Q: What surface does this nanobody cover on its target, a putative bacterial pre-16S rRNA nuclease?

Target sequence: MSQKLERILGLDVGTKRIGVAISDPLRVFSREVGLVLRTSDESAYFEIKKICDEYGVLEIVVGVPYNDDGSVGSQAQNCIDFAKPLESFYKVSYYDERFSSQSAEELLRKEGKKYTKNKGLVDIKSACLILQDYLSSHTD

Starting nanobody: DVQLQESGGGLVQAGGSLRLSCAASGSIDDFLIMGWWRQAPGKEREFVARITHSGYILLADSVKGRFTISIDSAENTLALQMNRLKPEDTAVYYCFAYDDDDYWGQGTQVTVSS

Folding the sequences together gives this model.
């Protein structure tokens, strides 16, 4: 019987919505958890902590959309600022989205999803891609 | 256009149970979030329970251990099983669904008598 590893949570932080993904216990694949509505940051932190408690998560990966030149724009700053309080409870790793090999929109287009009805789904798929890239780059 | 219709509300004595159902006019499997909120007289609408498209469930602390949320894909309904009801559970219960647009039902009254 394989030993259970700590699962890792992946977040795609937007201004209104947060896409959430989680690894399997062996940290090989990411899967969708769902969407957290950011009605307030406090309610979002509550939901994220509940997910982490349920699955035994101690590490969170947060995607950061740096500007093309590597500088921190408003979108990247929003992600970092949101994740800062989580650093008190979890190991938070920031994943540079400029190195992503795929886009959530392209994957959804291949699946035939309507783009205008896919904002939340894009956020969830983005979280899955962020986490999957992180897991792949940290495979031994 | 999606329409949500609640059923199963009514009057019940404290300690009793009720099962609420929410029927959707479109496929229930197309929503990213489904859930229940409630509003008591003179109070703001408050969160009760939700389930994500992947099956992750969150319950308000006030209903944990007493309420269960579930999806019945065959019946195309969202359900809320409410056990060990208390007078403070008295409220209008609203079904909620999210698919990048918000959808709310018209509500169903639950009254718990002492």
């Amino acid at each position: 019987m394989s030993q259970k590893l700590e699962r890792i949570l992946g977040l795609d932080v937007g201004t209104k919505r947060i896409g959430v993904a989680i690894s399997d216990p062996l940290r090989v694949f990411s899967r969708e958890v769902g969407l957290v509505l950011r009605t307030s940051d406090e309610s979002a932190y509550f939901e994220i902590k509940k997910i982490c408690d349920e699955y035994g998560v101690l590490e969170i990966v947060v995607g950061v959309p740096y500007n093309d030149d590597g500088s921190v724009g408003s979108q990247a700053q929003n992600c970092i600022d949101f994740a800062k309080p989580l650093e008190s409870f979890y190991k938070v790793s920031y994943y540079d989205e400029r190195f992503s090999s795929q886009s959530a929109e392209e994957l959804l287009r291949k699946e035939g999803k309507k783009y205008t009805k896919n904002k939340g789904l894009v956020d969830i798929k983005s979280a899955c891609l962020i986490l999957q890239d992180y897991l792949s780059s940290h495979t031994d | 256009d999606v329409q949500l219709q609640e059923s199963g509300g009514g009057l019940v004595q404290a300690g009793g149970s009720l099962r609420l159902s929410c029927a959707a006019s479109g496929s229930i499997d197309d929503f990213l979030i489904m859930g229940w909120w409630r509003q008591a007289p003179g109070k703001e609408r408050e969160f009760v329970a939700r389930i994500t498209h992947s099956g992750y469930i969150l319950l308000a602390d006030s209903v944990k251990g007493r309420f269960t949320i579930s999806i019945d894909s065959a019946e195309n309904t969202l359900a809320l099983q409410m056990n060990r009801l208390k007078p403070e559970d008295t409220a209008v219960y609203y079904c909620f669904a999210y698919d990048d647009d918000d959808y709310w039902g018209q509500g169903t009254q639950v009254t718990v008598s002492s």

A: It covers a largely hydrophobic stretch of strand, neighboring helices bearing charged residues, and a loop. All structures and binding outcomes here are computed estimates, not measurements. Numbering is sequential along each chain. "Position" always refers to the binder, while names like E47 refer to the target.

Q: How would binding shift with R to H at position 50, T to K at 52 and Y to F at 56?

A: The arginine pairs with E47, the threonine meets G34 and the V33 backbone, and the tyrosine rests on V33, I51, E54 and Y55. Predicted binding strengthens greatly, and this variant becomes the reference, the design that mutations build on and are compared with. The histidine only grazes E47, while the lysine takes over that salt bridge and hydrogen-bonds to the L35 backbone. The phenylalanine lies against K50, I51, E54 and Y55. Linking strand and helix through one lysine may help, though no mutation is isolated.

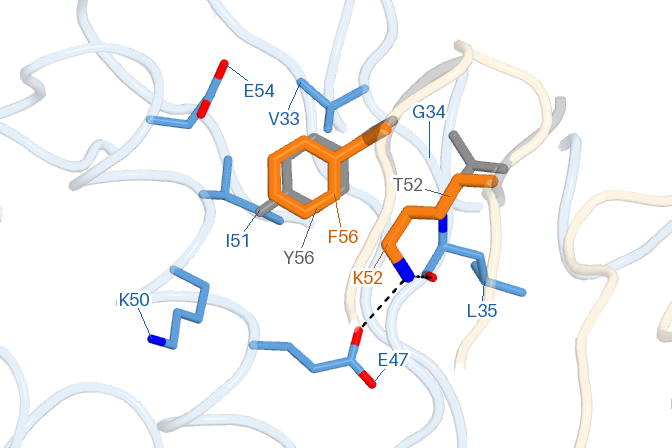
Y to F at position 56 and T to K at 52 near L35, E47 and I51, with old side chains gray, new ones orange and target residues blue. These views use one predicted model apiece and draw its polar contacts as dashes; a bond that most other predictions lack is treated as absent in the text.

Q: Would F to M at position 56 with D to M at 100 make a stronger or weaker candidate?

A: The ring lies along the helix, and the aspartate hydrogen-bonds to the K119 and G120 backbone. Much weaker, the predictions suggest. Methionine 56 touches V33, I51 and Y55, and methionine 100 touches R17, N118 and K119. Losing the ring or those hydrogen bonds could be responsible.

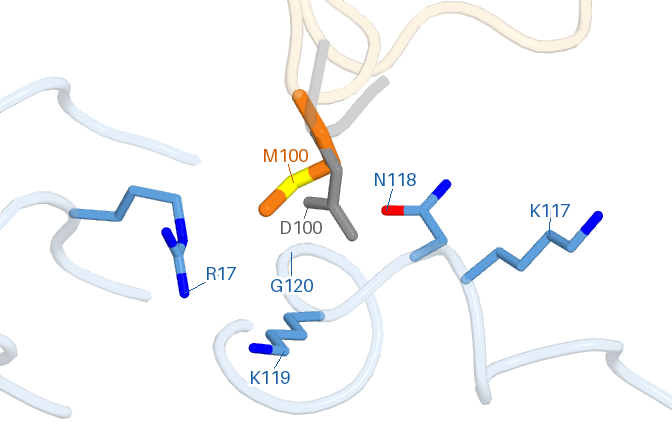
D to M at position 100, near R17 and K117 through G120.

Q: Is L to H at position 32 going to bind worse?

A: The leucine nestles against G120, L121 and I124. Yes, it is predicted to be far worse, with no reliable placement on the target. A polar ring probably suits this nonpolar patch poorly.

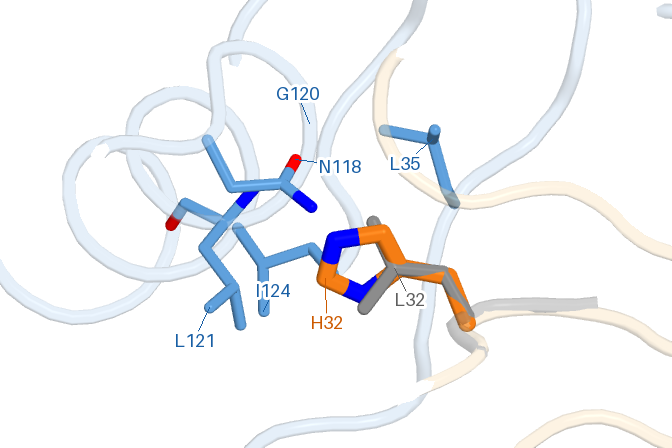
L to H at position 32, overlaid on the reference pose near G120, L121 and I124.

Q: How would binding respond to K to T at position 52 and Y to F at 98?

A: The lysine engages G34, L35 and E47, and the tyrosine covers R17, L35 and L37. Binding is expected to weaken sharply, and the pose becomes uncertain. Threonine cannot keep the salt bridge, though the missing tyrosine hydroxyl may also matter.

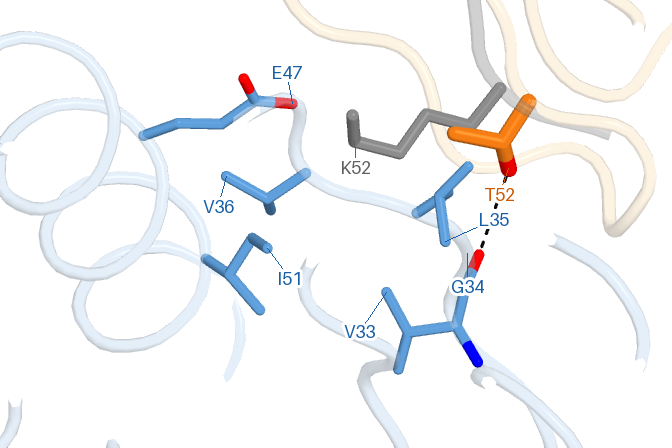
K to T at position 52, near G34, L35 and E47.

Q: Stronger or weaker with H to R at position 53, L to W at 58 and Y to W at 98?

A: The histidine meets E32 and I124, the leucine F46, E47 and K50, and the tyrosine R17, L35 and L37. Far weaker in the prediction, with no dependable pose. Three larger side chains may crowd the interface.

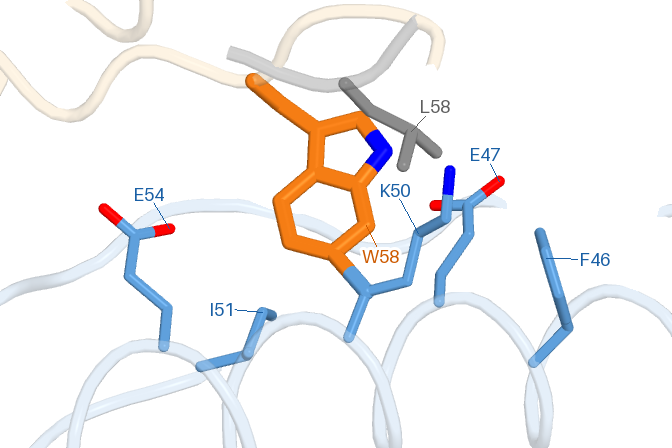
L to W at position 58, near F46, E47 and K50.

Q: Will L to D at position 58 with D to S at 100 bind worse?

A: The leucine leans on the helix, and the aspartate holds the K119 and G120 backbone. Yes, modelled binding is worse. The new aspartate pairs with K50, and the serine bonds to the K117 backbone. These gains apparently fail to repay the lost packing and hydrogen bonds.

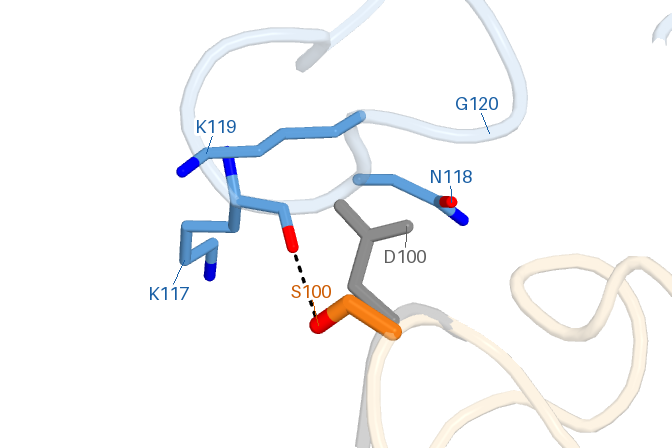
D to S at position 100, near K117 through G120.

Q: What follows from L to I at position 32, F to G at 56 and D to S at 100?

A: These touch the L121 patch, the I51 helix and N118 through G120, respectively. Predicted binding falls steeply, leaving no trustworthy pose. Glycine removes a whole ring, one plausible cause among three.

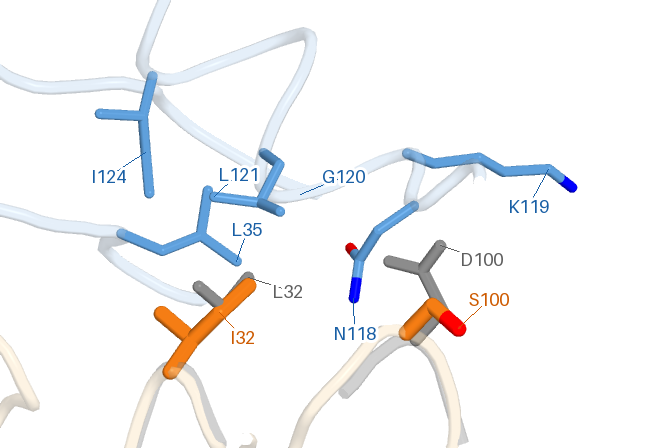
D to S at position 100 and L to I at 32, overlaid on the reference pose near K119, G120 and L121.

Q: Do K to T at position 52, F to R at 56 and I to T at 57 give a stronger or weaker candidate?

A: The lysine pairs with E47, the ring covers I51, and the isoleucine has no consistent contact. Much weaker, as computed, with the arrangement unresolved. Losing the salt bridge and placing charge against I51 could both hurt.

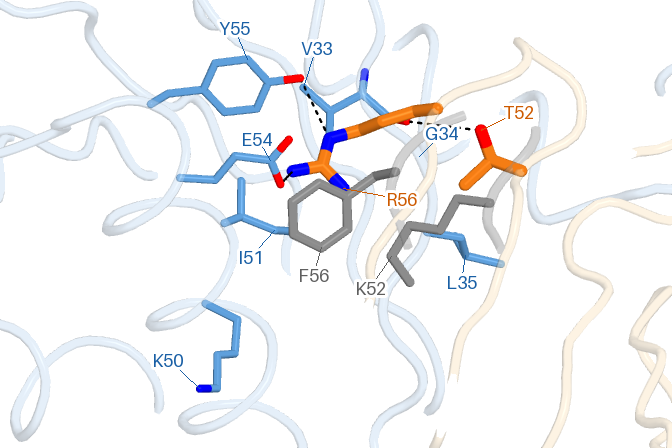
F to R at position 56 and K to T at 52, near L35, I51 and Y55.

Q: Is M to L at position 34 with F to S at 96 going to bind worse?

A: The methionine has no lasting contact, and the phenylalanine touches L37. No, it is predicted to bind better and becomes the reference. Neither new residue steadily touches the target, and position 58 loses F46, so contacts do not explain the gain.

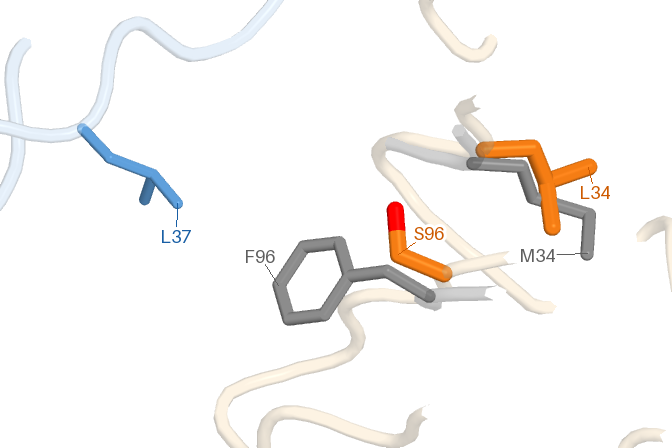
F to S at position 96 and M to L at 34, with L37.

Q: How would binding shift with L to F at position 32, F to R at 56 and L to N at 58?

A: Position 32 now touches G120 and I124, 56 touches V33 and the I51 helix, and 58 touches E47 and K50. Modelled binding weakens greatly, and no clear pose emerges. Making two hydrophobic contacts polar may contribute.

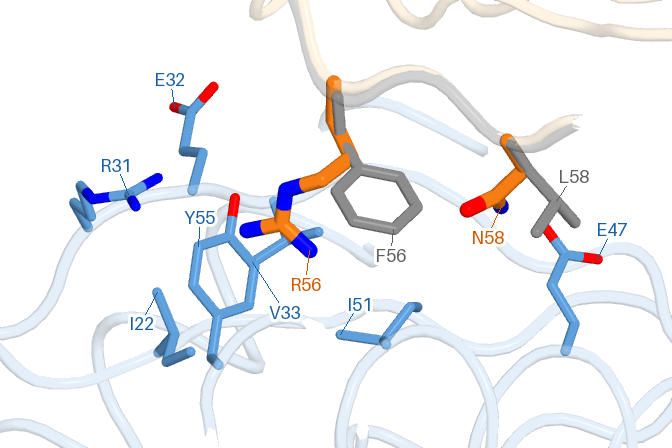
F to R at position 56 and L to N at 58, overlaid on the reference pose near V33, E47 and I51.

Q: Stronger or weaker with I to V at position 33, S to M at 54 and Y to W at 98?

A: The isoleucine and tyrosine share L35 and L37, and the serine bonds to the V33 backbone. The expectation is far weaker, without a settled pose. Methionine lacks serine's hydroxyl, but altered strand packing could matter too.

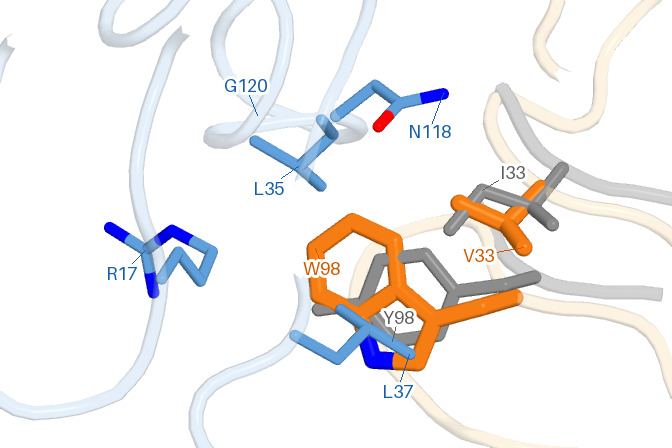
Y to W at position 98 and I to V at 33, near R17, L35 and L37.

Q: Will H to K at position 53 bind worse?

A: The histidine hydrogen-bonds to E32 and rests against I124. Yes, far worse by prediction. The lysine loses both contacts and sits near K113, where like charges probably repel.

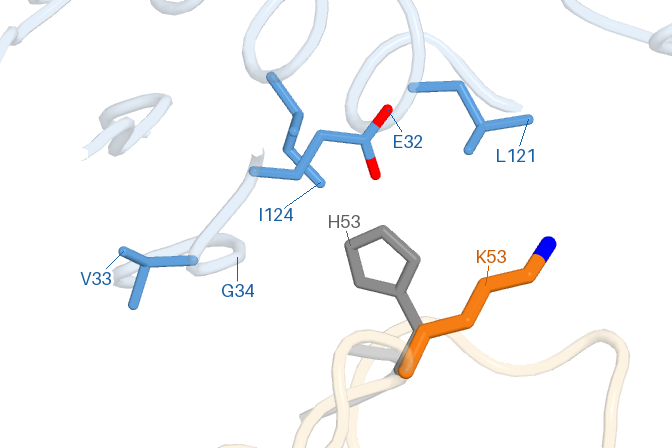
H to K at position 53, near E32 and I124.

Q: How does binding change with I to L at position 33, K to I at 52 and Y to F at 98?

A: Positions 33 and 98 cover L35 and L37, while the lysine links L35 and E47. Computed binding drops sharply, and the binder cannot be reliably placed. The lost salt bridge is again a suspect, though not isolated.

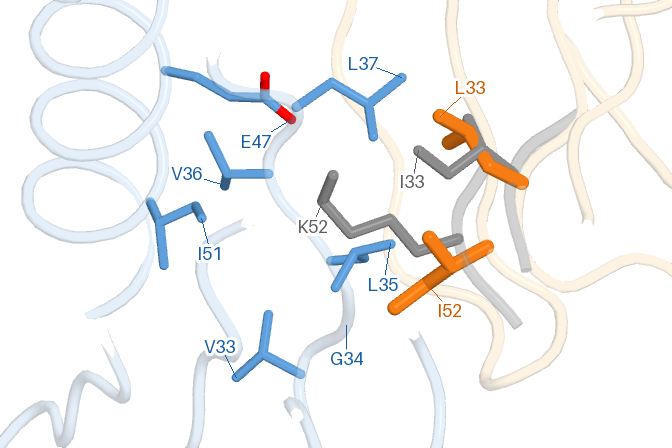
K to I at position 52 and I to L at 33, overlaid on the reference pose near L35, L37 and E47.

Q: Would L to I at position 58 be stronger or weaker?

A: The leucine touches E47 and K50. Stronger, the prediction suggests, making this the reference. Isoleucine keeps both contacts and adds F46, which the framework phenylalanine at position 47 now also meets. Branching nearer the backbone may fit this helix better.

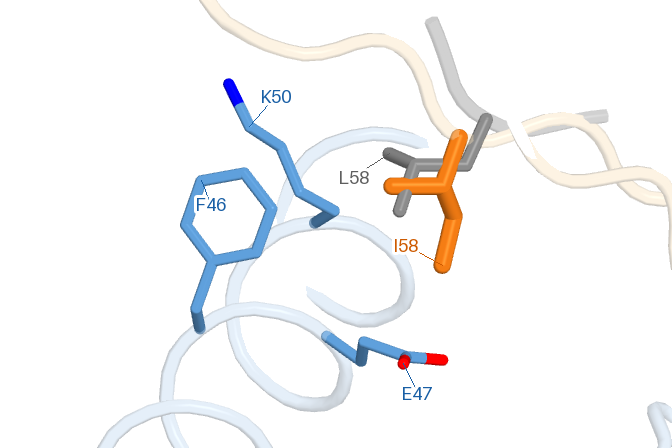
L to I at position 58, near F46, E47 and K50.

Q: Is F to W at position 56 with D to S at 101 going to bind worse?

A: The ring covers V33, I51, E54 and Y55, and the aspartate has no regular partner. Yes, predicted binding is far worse. Tryptophan keeps those neighbors and serine gains none, while position 58 loses F46. Extra bulk or lost charge may matter, but the contacts explain little.

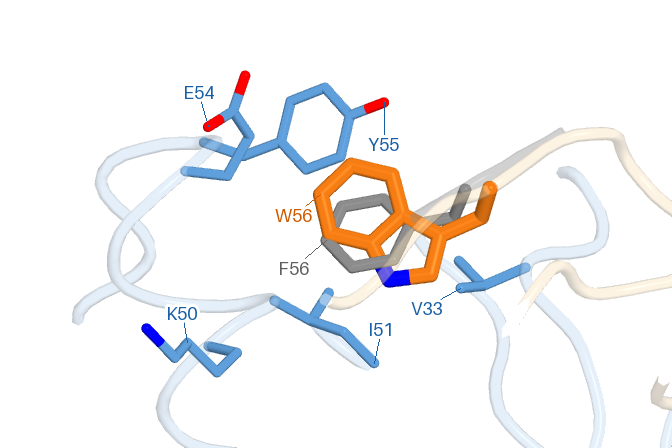
F to W at position 56, near V33, I51, E54 and Y55.

Q: How would binding shift with Y to D at position 98?

A: The tyrosine lies over L35 and L37. Binding is expected to weaken greatly, with no credible pose. A short, charged side chain is probably a poor cover for two leucines.

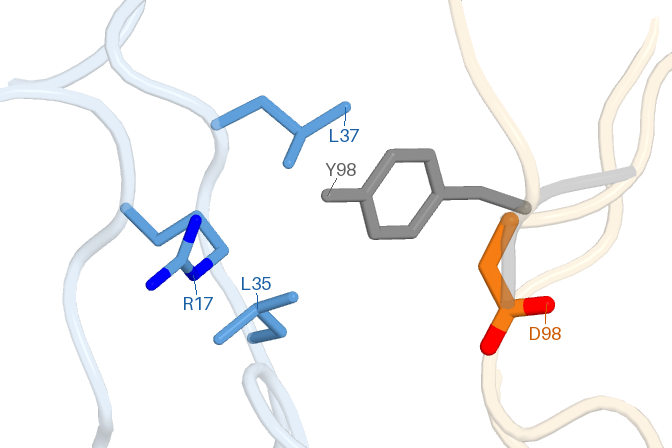
Y to D at position 98, overlaid on the reference pose near R17, L35 and L37.

Q: Is Y to M at position 98 a stronger or weaker candidate?

A: It replaces the same ring over L35 and L37. Weaker, as modelled. Methionine retains only L37, and position 100 loses its bond to G120. Hydrophobicity seems to replace only part of what tyrosine offers.

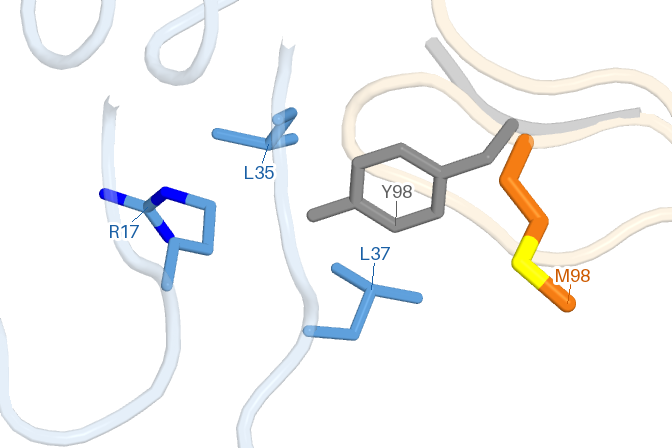
Y to M at position 98, near R17, L35 and L37.

Q: Will K to Q at position 52 bind worse?

A: The lysine touches G34, bonds to the L35 backbone and pairs with E47. Yes, it is predicted to be worse. Glutamine keeps the strand contacts but loses the salt bridge, suggesting the charge matters. Positions 32 and 53 also lose I124, and 53 loses E32.

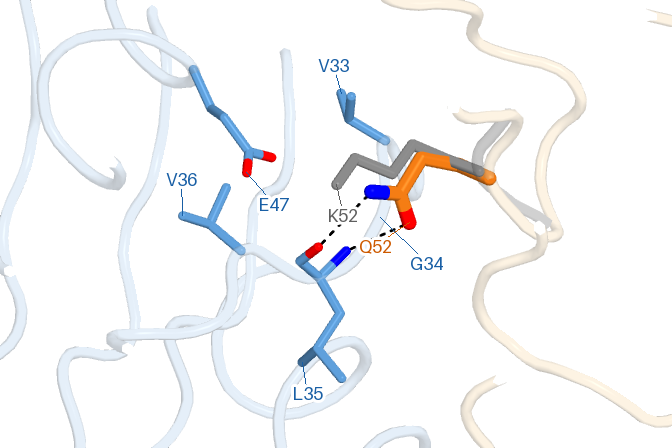
K to Q at position 52, near G34, L35 and E47.

Q: Which design is best overall?

A: The reference carrying R to H at position 50, T to K at 52, Y to F at 56, M to L at 34, F to S at 96 and L to I at 58. It has a confidently modelled interface and is predicted to bind far better than the start.

Its sequence: DVQLQESGGGLVQAGGSLRLSCAASGSIDDFLILGWWRQAPGKEREFVAHIKHSGFIILADSVKGRFTISIDSAENTLALQMNRLKPEDTAVYYCSAYDDDDYWGQGTQVTVSS

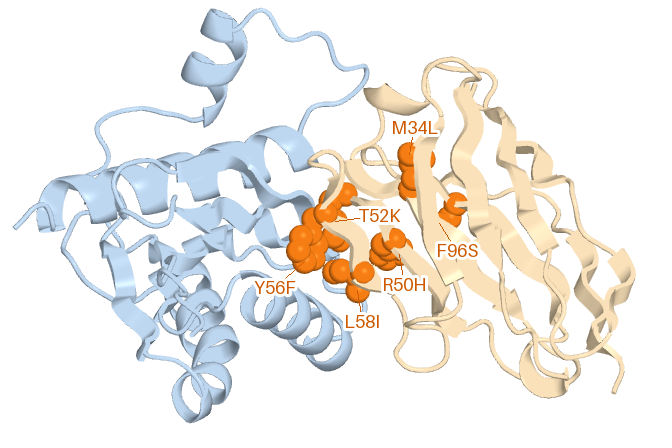
The whole final complex, with the target pale blue, the binder pale orange and mutated side chains as orange spheres.

Q: What does this target want from a binder?

A: The predictions favor closely fitted hydrophobic side chains: leucine at position 32 against L121 and I124, isoleucine at 33 and tyrosine at 98 over L35 and L37, phenylalanine at 56 against I51 and Y55, and isoleucine at 58 against F46. Around these, they favor polar anchors: lysine at 52 for E47 and the L35 backbone, and histidine at 53 for E32. Serine at 54 and aspartate at 100 supply hydrogen bonds to the target's backbone, though neither is varied alone.

They disfavor histidine at 32, lysine at 53, losing the charge at 52 and losing the ring at 98. Less certainly, since those mutations come in groups, they also disfavor tryptophan or strongly polar residues at 56 and 58.